Scientist: This site on RuvA, a Holliday junction branch migration subunit from Bacillota, mixes hydrophobic helix faces with many charged side chains. How does a minibinder cover the first while accommodating the second?

The target is: MYYSLKGKISFIGENFIVIEVGGIGYQVLVSHVEDYVLGEEQFIFTHQVTREDDQYLIGFSSRLEKDAFLSLIGVKGLGPKTAINALKATTPEALNKAIASNNIAYLKRLPGIGAKAAAQIILDLKGQITGEKGDPERYEDVKKALKQLGFKVAAIDRVLADINEENASMEQVLALALKKLRK

The starting binder is: PDLEILRIMLKIAEIAKAGDPAGVPEFLILLRKLRDSGISDEILAKVALVLILFHDPMNDPEISKKEKKEFGPVIGNKMLEVINEYLAEQ

Colleague: It lays nonpolar residues from helices 2, 3 and 4 against the target and meets nearby lysines and arginines with acidic groups. Every structure and outcome here is computed, with no experimental confirmation. Mutations are always in the binder, and each design builds on the baseline, the best so far.

Scientist: What does S to E at position 40 do?

Colleague: Computed binding stays level. Either residue in this loop only grazes target R182, and the new charge forms no salt bridge.

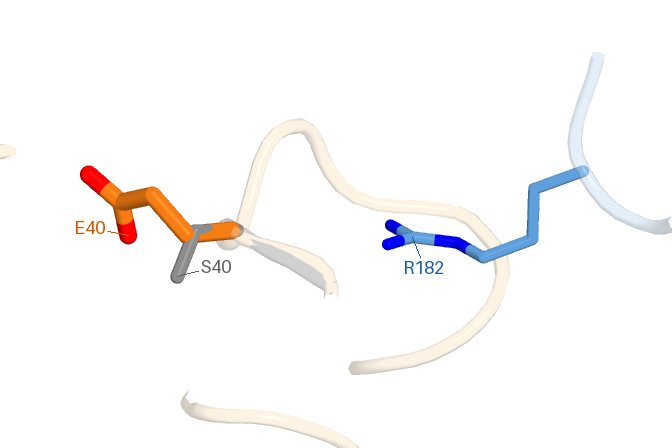
S to E at position 40 near target R182, with the old side chain gray, the new one orange and target residues blue. Throughout, dashed lines are the polar contacts of just the one model drawn; the description keeps to bonds found in a majority of the models.

Scientist: And I to S at position 52, with E to K at position 70?

Colleague: There is little change in computed binding. On helix 3, serine gives up isoleucine's packing against target A145 and just brushes N102 and Q148. Position 70, on helix 4, remains peripheral.

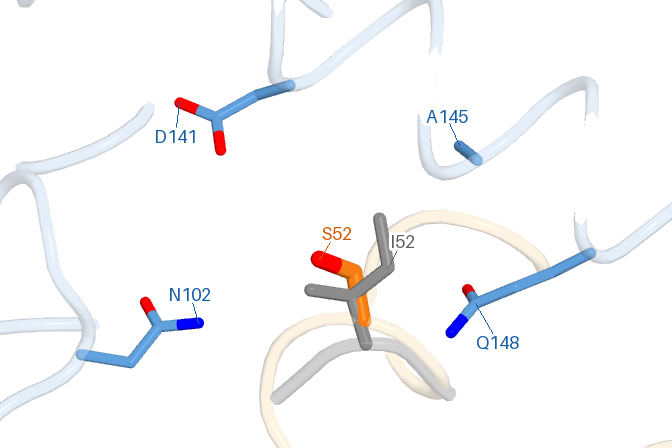
I to S at position 52, with target N102, D141, A145 and Q148.

Scientist: What about L to K at position 44 and E to L at position 67?

Colleague: Computed binding goes down sharply. Binder L44, on helix 3, normally nestles against target L149, L178 and R182, while E67 on helix 4 pairs with target K108. The variant has no reliable placement. Burying a charge or losing the salt bridge could be responsible.

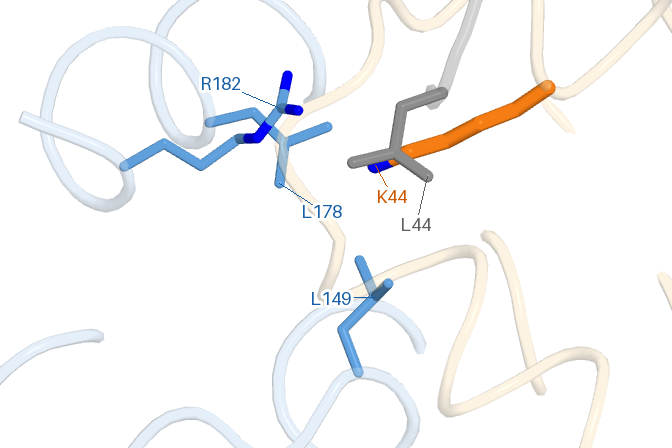
L to K at position 44, overlaid on the baseline pose, with target L149, L178 and R182.

Scientist: I to V at position 39?

Colleague: Computed binding holds steady. This loop residue hydrogen-bonds to target R182 through its backbone, which valine does too.

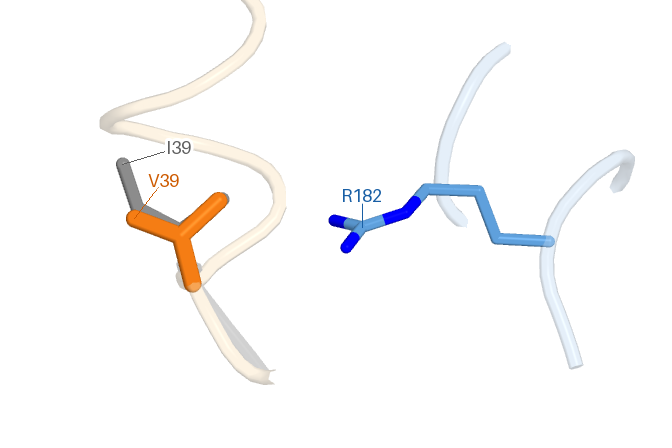
I to V at position 39, beside target R182.

Scientist: How about E to Q at position 70 and K to R at position 78?

Colleague: The pair leaves computed binding about the same. On helix 4, arginine keeps the contact with target L123 and adds a salt bridge to E171, while binder Q70 stays marginal. Binder L53 loses target I122.

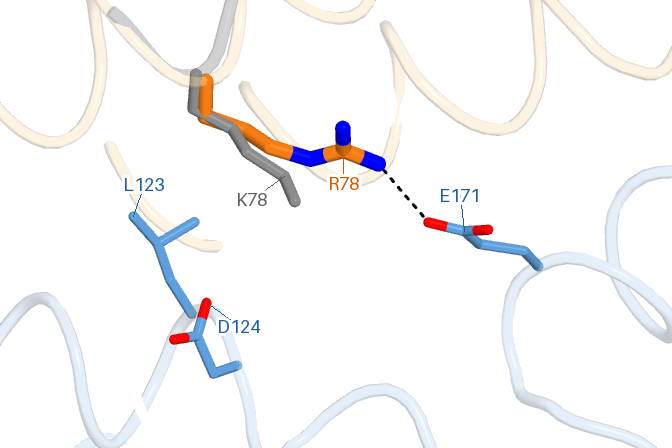
K to R at position 78, with target L123, D124 and E171.

Scientist: D to M at position 41, together with L to W at position 44?

Colleague: Computed binding goes far down, and the binder cannot be placed with confidence. Methionine cannot replace binder D41's salt bridge to target R182, and tryptophan may be too bulky for leucine's space. The two effects are not separated.

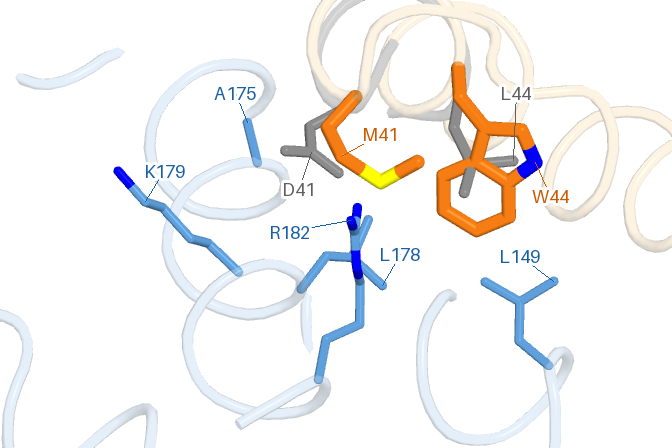
D to M at position 41 and L to W at position 44, with target L149, L178 and R182.

Scientist: What follows from H to Y at position 55?

Colleague: No real shift in computed binding. This helix 3 histidine hardly reaches target K144, and tyrosine finds no consistent partner.

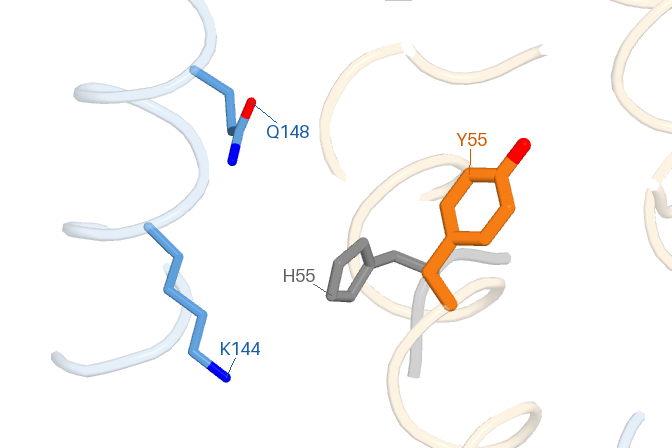
H to Y at position 55, with target K144 and Q148.

Scientist: I to L at position 75, plus L to F at position 87?

Colleague: Computed binding is essentially unchanged. Both sit on helix 4, where L75 rests more fully against target L123 and position 87 makes no lasting contact either way.

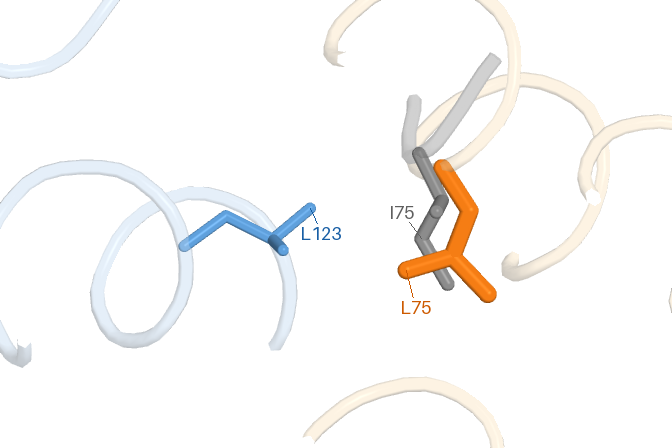
I to L at position 75, beside target L123.

Scientist: And R to K at position 35 with I to L at position 52?

Colleague: Computed binding stays put. On helix 2, lysine preserves arginine's contacts with target L149, F151 and R182. Leucine trades target A145 for D141 and K144, and binder E62 loses its salt bridge to target R109.

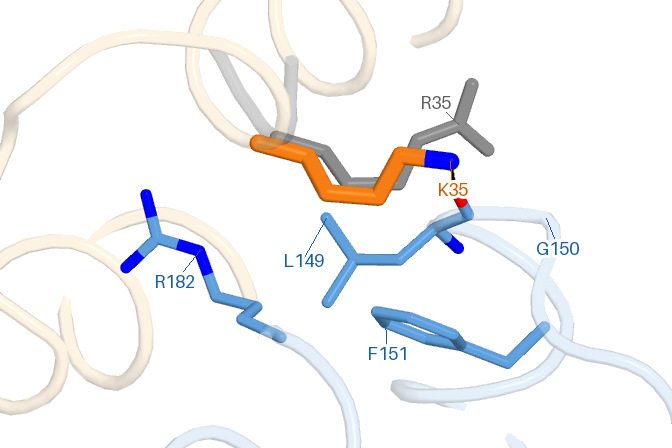
R to K at position 35, with target L149, G150, F151 and R182.

Scientist: What about L to K at position 53 and E to R at position 81?

Colleague: Computed binding scarcely moves. The helix 3 lysine loses target I122 but still lies against L123 and hydrogen-bonds to its backbone. On helix 4, arginine turns a salt bridge with target K76 into a meeting of like charges, suggesting that bridge is dispensable.

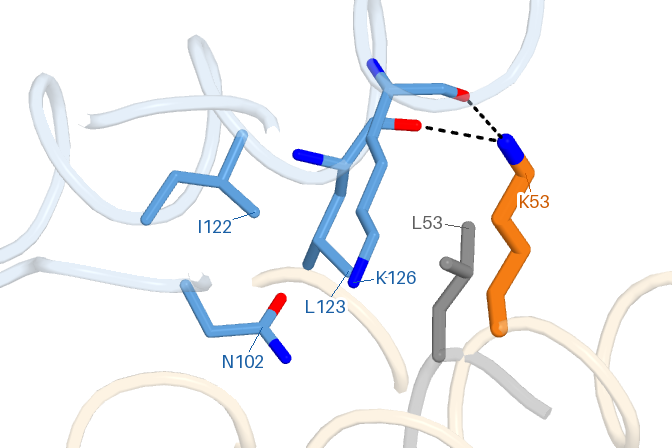
L to K at position 53, with target N102, I122, L123 and K126.

Scientist: L to Q at position 28, and A to W at position 45?

Colleague: Computed binding comes out similar. On helix 3, tryptophan extends alanine's contacts with target L174 and A175 to E171 and L178. On helix 2, glutamine lets go of target Q148, as does binder R32, so gains and losses may cancel.

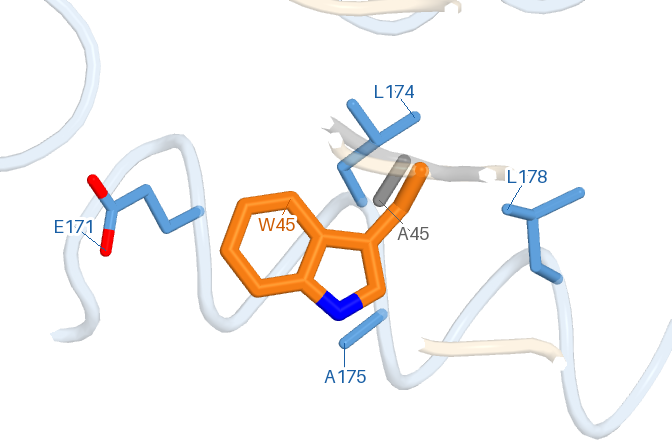
A to W at position 45, with target E171, L174, A175 and L178.

Scientist: How do D to V at position 41 and I to W at position 52 fare?

Colleague: They leave computed binding level. Valine, on helix 3, forfeits the salt bridge to target R182 but lies against A175, L178, K179 and R182. Tryptophan moves from target A145 to K126 and D141. That bridge looks replaceable, which points toward position 44 in the earlier drop with methionine.

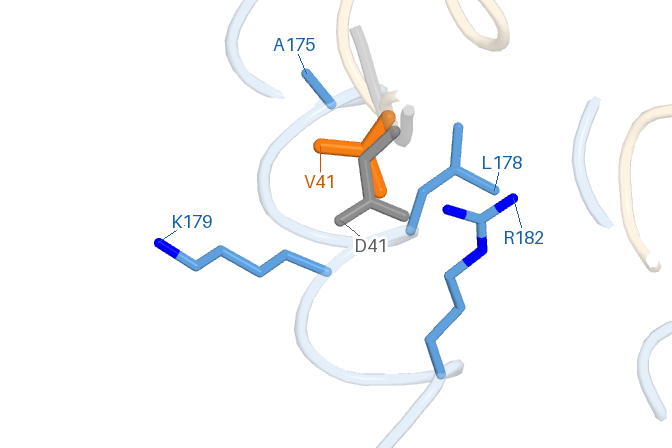
D to V at position 41, with target A175, L178, K179 and R182.

Scientist: And I to S at position 52 with K to R at position 78?

Colleague: Computed binding goes up, and this design replaces the start as the baseline. Serine exchanges packing on target A145 for hydrogen bonds to N102 and K126. Arginine, still against target L123, adds a hydrogen bond to its backbone and a salt bridge to D124. Neither helped when paired with a position 70 mutation, so these polar contacts may depend on the combination.

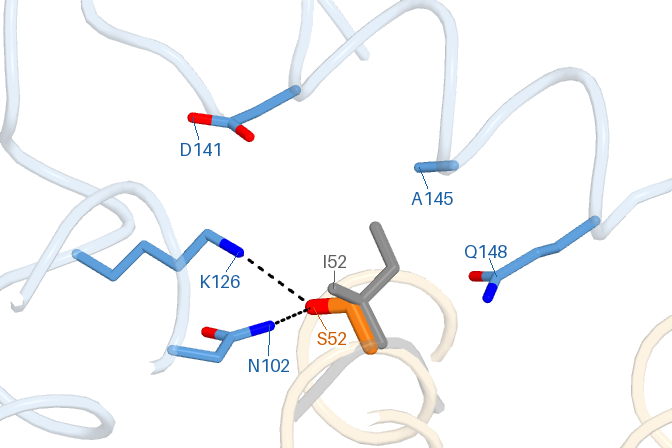
I to S at position 52, with target N102, K126 and A145.

Scientist: What about L to Y at position 51 and F to I at position 71?

Colleague: Up goes computed binding, and both join the baseline. Tyrosine on helix 3 keeps leucine's contact with target Q148. Isoleucine on helix 4 retains target A115 and A119 and also reaches I104. Binder I63 gains target A105 and K108, though binder L44 loses target L149. The smaller branched side chain may fit this helical face better, but either mutation could be responsible.

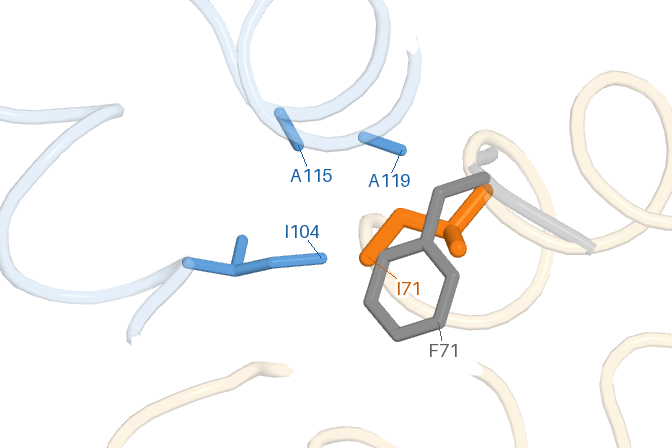
F to I at position 71, with target I104, A115 and A119.

Scientist: P to V at position 57?

Colleague: This mutation takes computed binding up and is carried forward. Both residues touch target I104 from helix 3. In the adjoining loop, binder E62 gains a backbone hydrogen bond to target K108, while binder I63 loses target A105 and K108. Removing proline's ring may let the backbone settle more favorably.

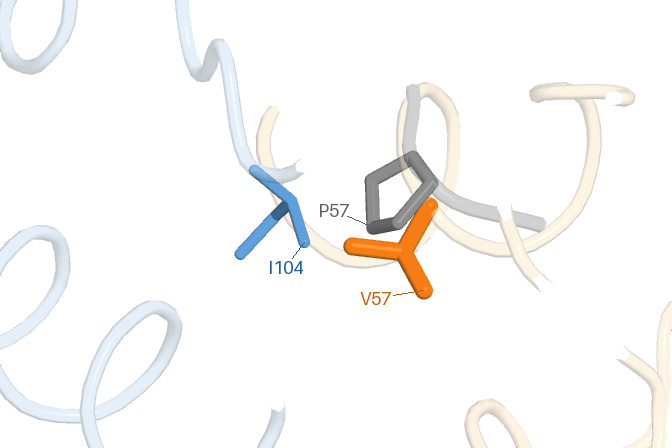
P to V at position 57, beside target I104.

Scientist: And D to K at position 41 with I to M at position 63?

Colleague: Computed binding is about the same, so the baseline stands. Lysine puts a like charge beside target R182, which loses its salt bridge and its hydrogen bonds to binder S37 and I39. A new bridge from binder E42 to target K179 may compensate. The loop methionine keeps isoleucine's contact with target I104.

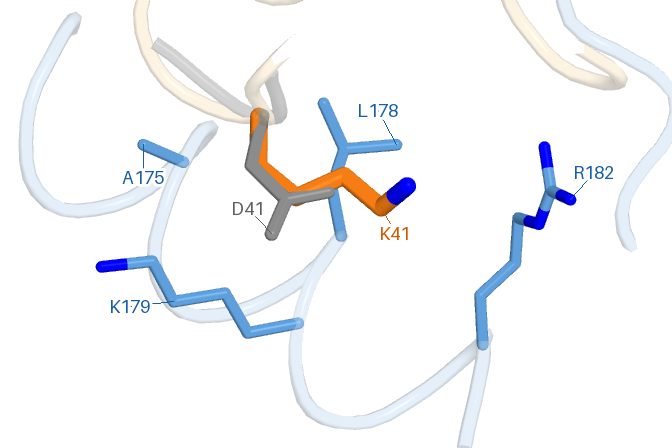
D to K at position 41, with target A175, L178, K179 and R182.

Scientist: Which design is best overall?

Colleague: The one carrying Y51, S52, V57, I71 and R78, with a confidently predicted interface and computed binding far above the start: PDLEILRIMLKIAEIAKAGDPAGVPEFLILLRKLRDSGISDEILAKVALVYSLFHDVMNDPEISKKEKKEIGPVIGNRMLEVINEYLAEQ

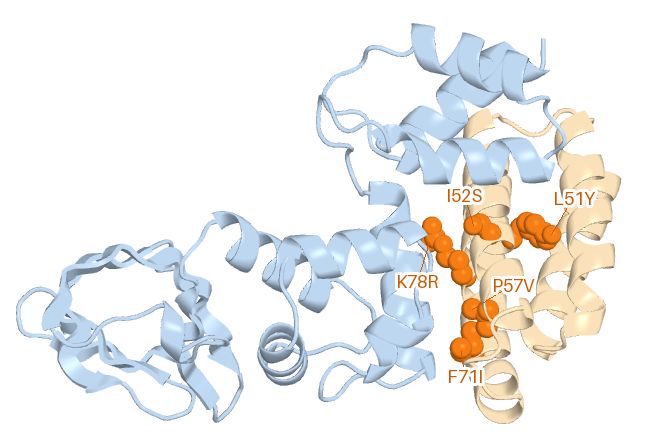
The final complex, with the target pale blue, the binder pale orange and side chains that differ from the start as orange spheres.

Scientist: So what does this target want from a binder?

Colleague: The predictions favor nonpolar coverage of two regions: binder L31, L44, A45 and L49 over target L149, L174 and L178, and binder L53, V57, I71 and V74 over target I104, A115, A119 and L123. They prefer valine to proline at position 57, and favor Y51 with I71 as a pair. They also favor small, polar S52 facing target N102, combined with long, basic R78 beside target L123.

Acidic binder D56, E62 and E67 meet target K144, R109 and K108, although charges at binder positions 41 and 81 appear negotiable. The predictions argue most against a charged or very bulky residue at position 44, with the caveat that both large drops involve a second mutation, so keeping E67 is prudent too.